# A nanobody against an SCP2 sterol-binding domain

The target was an SCP2 sterol-binding domain-containing protein from an Anaerolineae bacterium. All structures and outcomes described here were computed, and none was measured in an assay.

Target sequence: MSTEKRVRRIFEKLPETFVPENAQGVKATIQFHLTGDGSGDWLVSIADGRVLVEERQIDKADLTLTLSAADYAAITSGESSAMILYALGRIKADGNLSLVMKFREMFDPSRVDQ

Starting nanobody: QVQLQESGGGLVQPGGSLRLSCAASGSISVDSAMGWYRQTPGNQRELVATILGEVFIDYADSLKGRFTISRENAENTVYLQMNSLKPEDTAIYYCKYTAYLGLYRRIHYWGQGTQVTVSS

Predicted complex (target, then binder):
């Protein structure tokens, strides 16, 4: 499966893994700017205990995450560590950094894999 | 498996300070968060503060400015500095460790808790 197809599948499945209980009171936009092979812009919007994922770019998201599409696919699968790639400068986070950990807690793939 | 050892709880007068610490050992991950939750009888555990790595911090809104979380990754130890303590801060304080197994997959571990009592 190509990197582009892996990334698209990840974002298409992401709403199915959403944990509304962990997003109470959250109103935020998270912009993924993916570079390299499989590049693209993906916007995740959270409000009122709901999530919307769009292939889209906006001017000012609350948090912007910039990394290669290959790295994004690798950290999602667990082939790479997000914090290691961040320390190496391969992931850039700009905006409201308190959202980094909150965002990671809003999704649970185990809800779908059963 | 991750084991957590909490310390630093105790009895303190209102306006006083305490520093809690929690050391993690075992199968330690570099992609991990550590934090503190507290619980009073009859209530759910509530967030106090968490830190992912050494950089990404989240506090309960009501506790900002009085409590400070920090982490020493080399020793896998998290600290909670609690200042200007009030009787309302009386609770069992639990250390939490979260290992990430991918971007969203995670396992949580809890300490046994340490009592903090703020009384005149």
């Amino acid at each position: 499966m190509s990197t582009e197809k892996r990334v698209r599948r990840i974002f298409e499945k992401l709403p199915e893994t959403f944990v509304p209980e962990n997003a109470q009171g959250v109103k935020a936009t998270i912009q993924f700017h993916l570079t390299g092979d499989g590049s693209g812009d993906w916007l995740v919007s959270i409000a009122d205990g709901r999530v919307l994922v769009e292939e889209r770019q906006i001017d000012k998201a609350d948090l912007t995450l910039t990394l290669s599409a290959a790295d994004y696919a690798a950290i999602t699968s667990g082939e790479s560590s997000a914090m290691i790639l961040y320390a190496l400068g391969r992931i850039k986070a700009d905006g409201n950094l308190s959202l980094v950990m909150k965002f990671r807690e809003m999704f649970d793939p185990s809800r779908v894999d059963q | 498996q991750v084991q957590l050892q909490e310390s630093g709880g105790g009895l303190v007068q209102p306006g006083g300070s305490l520093r809690l610490s929690c050391a993690a050992s075992g199968s330690i991950s570099v992609d991990s968060a550590m934090g503190w939750y507290r619980q009073t009888p009859g209530n759910q555990r509530e967030l106090v503060a968490t830190i992912l790595g050494e950089v990404f911090i989240d506090y309960a809104d009501s506790l900002k400015g009085r409590f400070t979380i920090s982490r020493e990754n080399a020793e896998n130890t998290v600290y909670l500095q609690m200042n200007s303590l009030k009787p309302e801060d009386t609770a069992i304080y639990y250390c939490k460790y979260t290992a990430y197994l991918g971007l969203y997959r995670r396992i949580h571990y809890w300490g046994q808790g340490t009592q903090v009592t703020v009384s005149s």

Residues are numbered sequentially along each chain, without an antibody numbering scheme. The starting design lay against a largely helical face of the target. In CDR1, V30 rested on target I84, while D31 reached target A82, M83 and R104. In CDR2, T50, L52 and F56 covered a hydrophobic patch formed by target M83, Y86, L97, V100 and M101, and D58 paired with target K102. CDR3 lay around target R104 and E105, with its L103 against target Y72 and I75 and its Y104 against target L14, F103, F107 and P109. Each step made one mutation in the parent, the best design up to that point.

Step 1. D31Q replaced a CDR1 aspartate that hydrogen-bonded to the backbone of target A82, leaned on M83 and formed a salt bridge with R104. It seemed that the mutation left predicted affinity far lower. The variant could not be placed reliably on the target. Glutamine is longer and uncharged, so the site may need a short carboxylate to accept hydrogen bonds at close range.

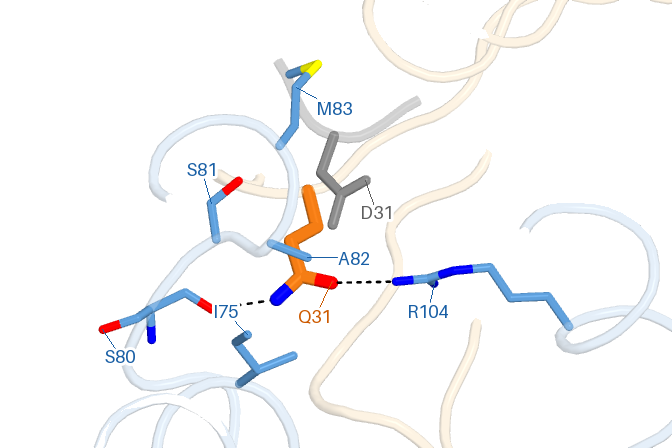
D31Q beside target S81, A82, M83 and R104, with the old side chain in gray, the new one in orange and target residues in blue. Here and below, any dashes link polar atoms that lie close in one sampled model; the text counts only contacts that most of the models share.

Step 2. G53H added a side chain at a CDR2 glycine that only grazed target M83. It appeared to impair modelled binding severely, and no dependable complex emerged. The imidazole may have lacked room, or the loop may have needed a backbone conformation that glycine adopts most easily.

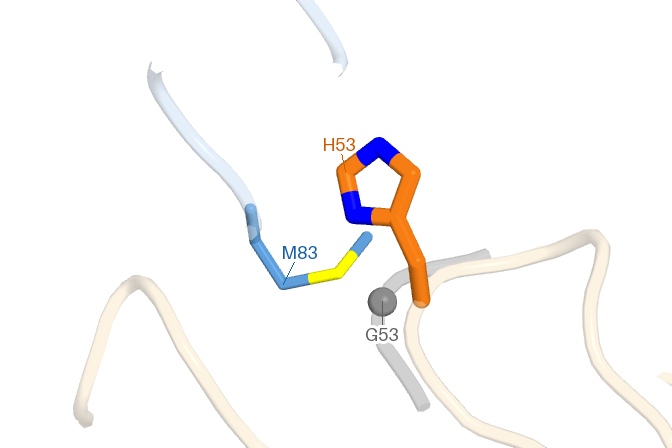
G53H and target M83.

Step 3. I51L exchanged one isomer for another at a CDR2 position in marginal contact with target M101. Under I51L, predicted binding was much worse, and the binding geometry became uncertain. So faint a contact did not explain the loss. The β-branched isoleucine perhaps supported the strand carrying binder T50 and L52.

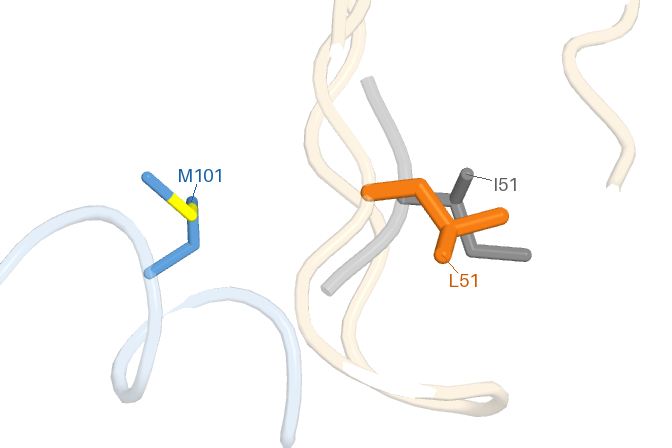
I51L and target M101.

Step 4. L52F enlarged a CDR2 leucine that lay against target M83 and M101. Versus the parent, the variant was predicted to be about an equally good binder. The ring kept M83 and exchanged M101 for R104. Binder D31 gave up its salt bridge and its packing on M83 for hydrogen bonds to target S81 and the M83 backbone, while binder Y100 lost its hydrogen bond to target E105. Gains and losses presumably cancelled, and the leucine was retained.

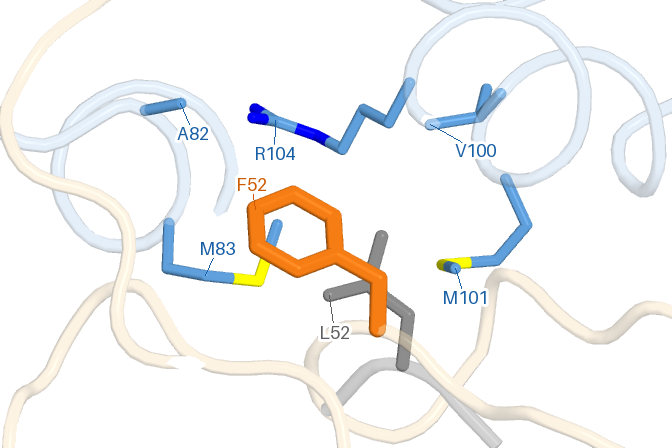
L52F among target M83, M101 and R104.

Step 5. Y100P removed a CDR3 tyrosine that rested on target R104 and hydrogen-bonded to E105. With proline swapped in, the nanobody ended up a far weaker binder in the prediction. No trustworthy pose was found. Proline offers no aromatic face to the arginine and also constrains the backbone, either of which could have unsettled the loop.

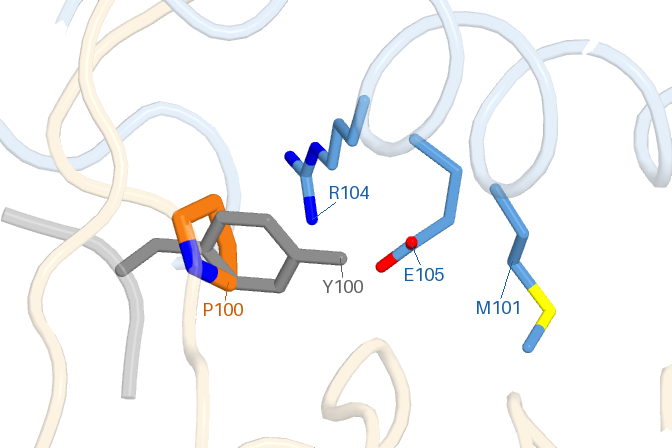
Y100P near target M101, R104 and E105.

Step 6. F56M put a flexible chain in place of the CDR2 ring that contacted target M83, Y86, L97 and V100. The model suggested that this greatly hindered recognition of the target. Methionine still reached Y86 and V100, but not M83 or L97. Hydrophobicity alone was apparently insufficient, and the breadth of the phenyl ring probably mattered for spanning the patch.

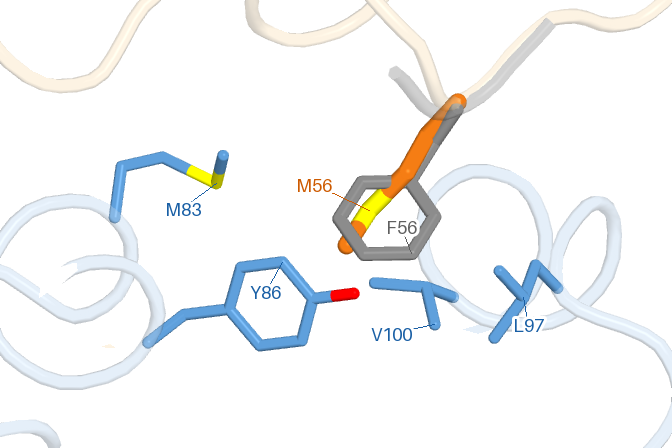
F56M against target M83, Y86, L97 and V100.

Step 7. L101V shortened a CDR3 leucine that just brushed target G78. It seemed that the mutation left computed affinity much lower. The valine made no persistent contact with the target, but losing so light a touch hardly accounted for the result. Branching next to the backbone may have altered the shape of CDR3.

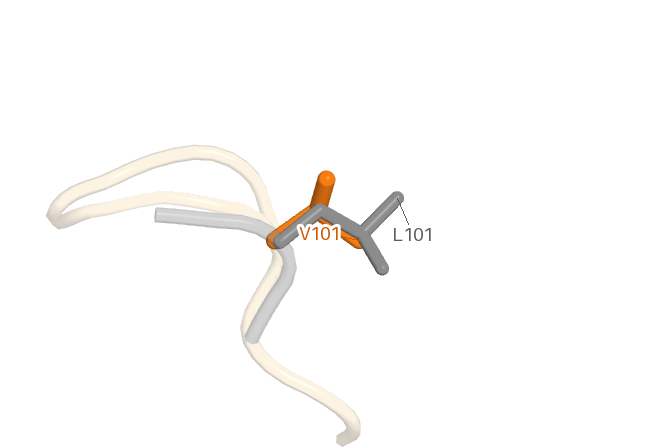
L101V, with no target residue near enough to be drawn.

Step 8. F56Y added a hydroxyl to the ring seated among target M83, Y86, L97 and V100. It appeared to impair predicted binding heavily, and the variant had no well-defined placement. A hydroxyl in nonpolar surroundings needs both space and a hydrogen-bond partner, and this one may have found neither.

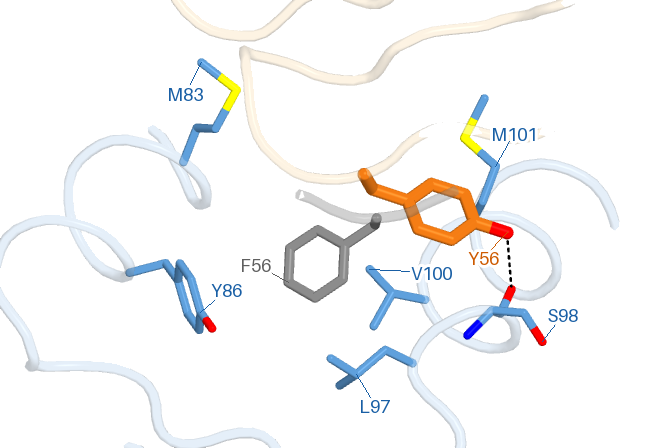
F56Y with target M83, Y86, L97, V100 and M101.

Step 9. F56V set a small, branched side chain over the same target patch of M83, Y86, L97 and V100. Under F56V, modelled binding was far worse, again without a reliable pose. Valine was probably too short to cover the surface that phenylalanine had occupied.

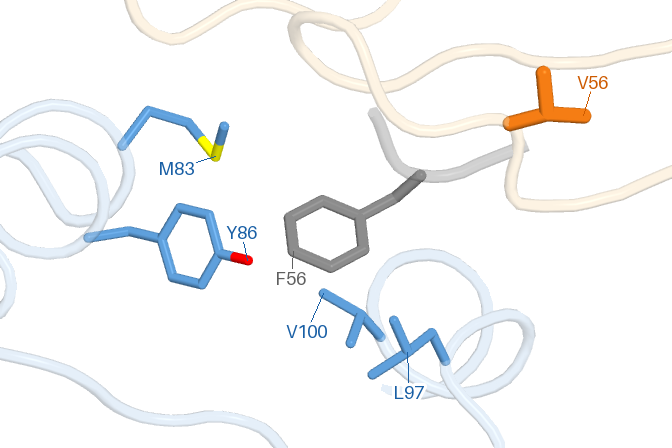
F56V laid onto the parent's pose, with target M83, Y86, L97 and V100.

Step 10. A33S added a hydroxyl to a CDR1 alanine that scarcely reached target M101. Versus the parent, the variant was predicted to be the stronger binder, and it became the new parent. The serine packed against M101. Binder D31 left target R104 to hydrogen-bond with S81 and the M83 backbone, and the hydrogen bonds from binder Y100 to target E105 and from binder G102 to target R104 disappeared. A snugger fit at M101 was a plausible cause, since a similar shift of D31 had brought no net gain in step 4.

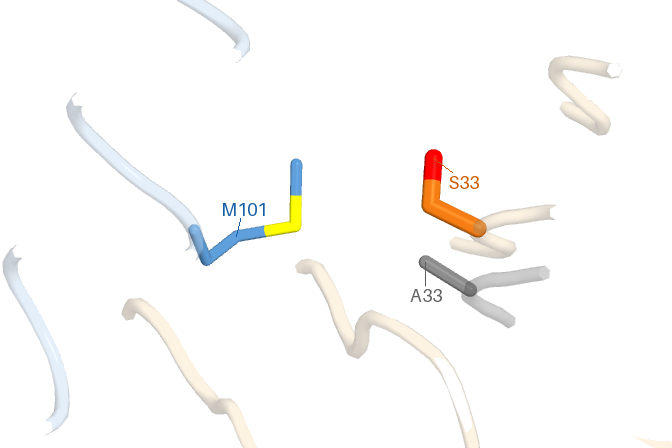
A33S and target M101.

Step 11. E54D shortened a CDR2 glutamate that had no lasting contact with the target. With aspartate swapped in, the nanobody was expected to bind much like the parent, which was kept. The new residue also stayed clear of the target. Trimming a side chain outside the interface while preserving its charge presumably disturbed little.

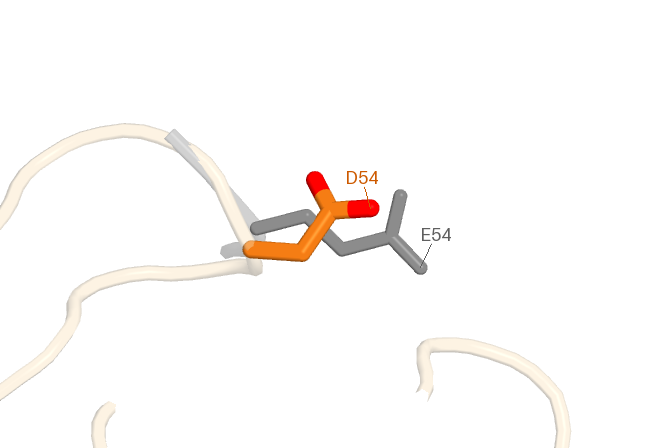
E54D, with no target residue within drawing range.

Step 12. H108N replaced a CDR3 histidine that lightly touched target D108. The model suggested that this enhanced recognition of the target, and the mutation was carried forward with A33S. The asparagine had no steady target contact at this stage, and binder L52 lost a contact with target R104. These changes did not explain the gain, although a smaller residue may have let CDR3 settle more easily.

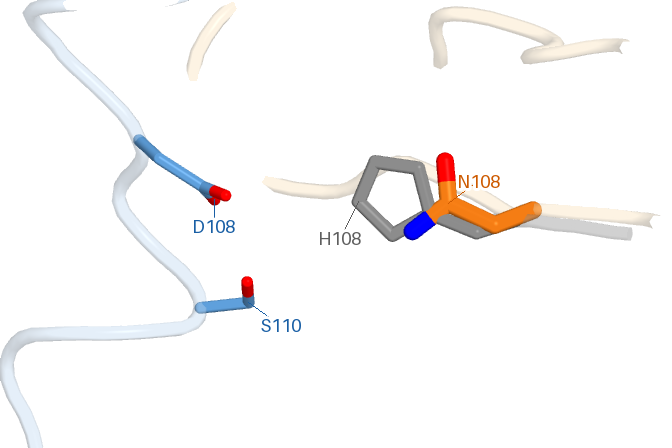
H108N near target D108 and S110.

Step 13. Y100W enlarged the CDR3 aromatic residue, which by then rested only on target R104. It seemed that the mutation left predicted affinity about where it was, so the tyrosine stayed. The indole reached target M101, R104 and E105. Binder K96 gained a salt bridge with target E105, and binder L103 a backbone hydrogen bond with target I75. Binder D31 returned to target R104 at the expense of its bonds to S81 and M83. The larger ring was evidently tolerated, but the added contacts may only have offset those lost.

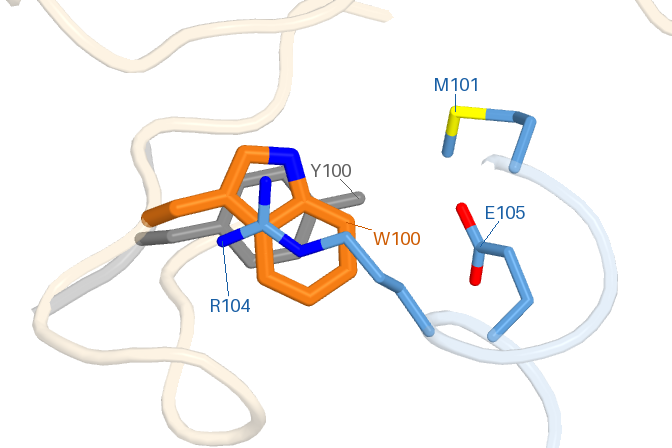
Y100W with target M101, R104 and E105.

Step 14. Y104F removed the hydroxyl from a CDR3 tyrosine that, in this parent, lay against target T76 rather than its starting partners. The mutation appeared to improve modelled binding and passed into the next parent. Phenylalanine kept T76 and also settled against target I10, K13, L14 and T17. Without a polar tip to satisfy, the ring could probably sit closer to the aliphatic parts of these helical residues.

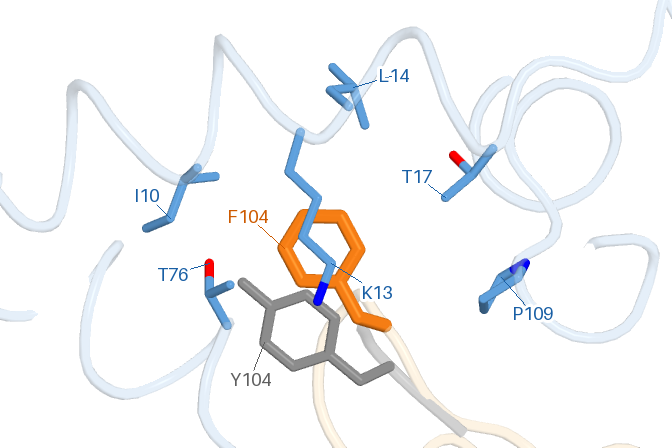
Y104F among target I10, K13, L14, T17 and T76.

Step 15. F56Y was tried again, now alongside A33S/H108N/Y104F, with the phenylalanine still contacting target M83, Y86, L97 and V100. Under F56Y, predicted binding was much worse. The tyrosine held L97 and V100 but lost M83 and Y86. Binder D31 traded target S81 and A82 for R104, and binder F104 picked up target F103. The hydroxyl probably pushed the ring off part of its patch, in keeping with step 8.

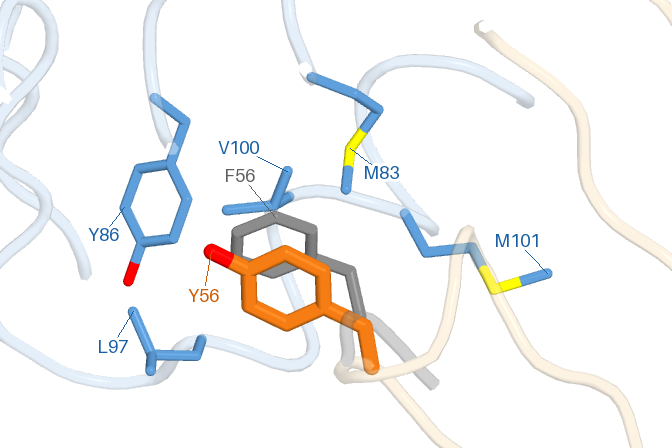
F56Y in the later parent, with target M83, Y86, L97 and V100.

Step 16. Y100V put a small aliphatic residue in place of the CDR3 ring on target R104. Versus the parent, the variant was predicted to be by far the weaker binder, and it could not be positioned with confidence. Since proline had also fared badly and tryptophan had been tolerated, the position most likely needed a broad aromatic face against the arginine.

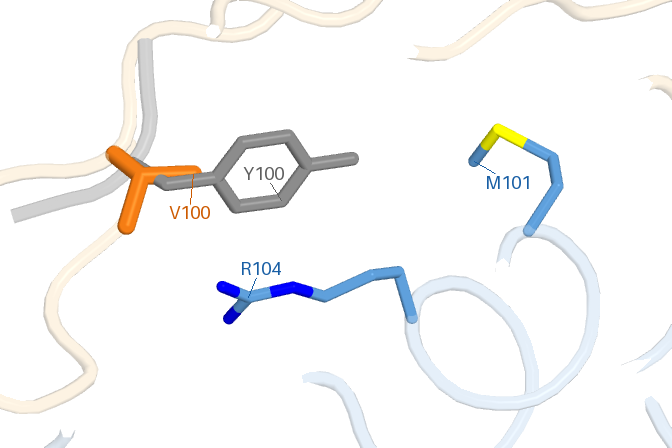
Y100V laid onto the parent's pose, with target M101 and R104.

The best design was A33S/Y104F/H108N. It was predicted to bind far better than the starting nanobody, with a confidently modelled interface.

Final nanobody: QVQLQESGGGLVQPGGSLRLSCAASGSISVDSSMGWYRQTPGNQRELVATILGEVFIDYADSLKGRFTISRENAENTVYLQMNSLKPEDTAIYYCKYTAYLGLFRRINYWGQGTQVTVSS

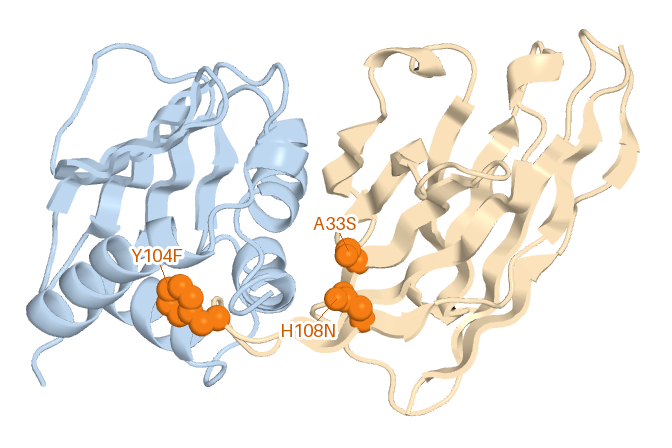
The final complex, with the target in pale blue, the binder in pale orange and the side chains that differ from the start as orange spheres.

For this target, the predictions favored a polar rim around three aromatic anchors. Binder position 56 called for phenylalanine over target M83, Y86, L97 and V100. Position 100 needed an aromatic ring, tyrosine or tryptophan, against target R104. Position 104 did better with phenylalanine than tyrosine, lying among target I10, K13, L14, T17 and T76. On the rim, they favored aspartate at binder 31 beside target S81 to M83, serine at 33 against target M101, and asparagine at 108, which hydrogen-bonded to target S110 in the final model. Salt bridges from binder D58 to target K102 and from binder R106 to target D108 were also present, though no step tested them.

The predictions tolerated phenylalanine at binder 52 and aspartate at 54. They argued against a ring hydroxyl at 56, non-aromatic residues at 56 or 100, and glutamine at 31. They also favored leaving binder I51, G53 and L101 alone, because the replacement tried at each was very costly even though these residues made little contact with the target.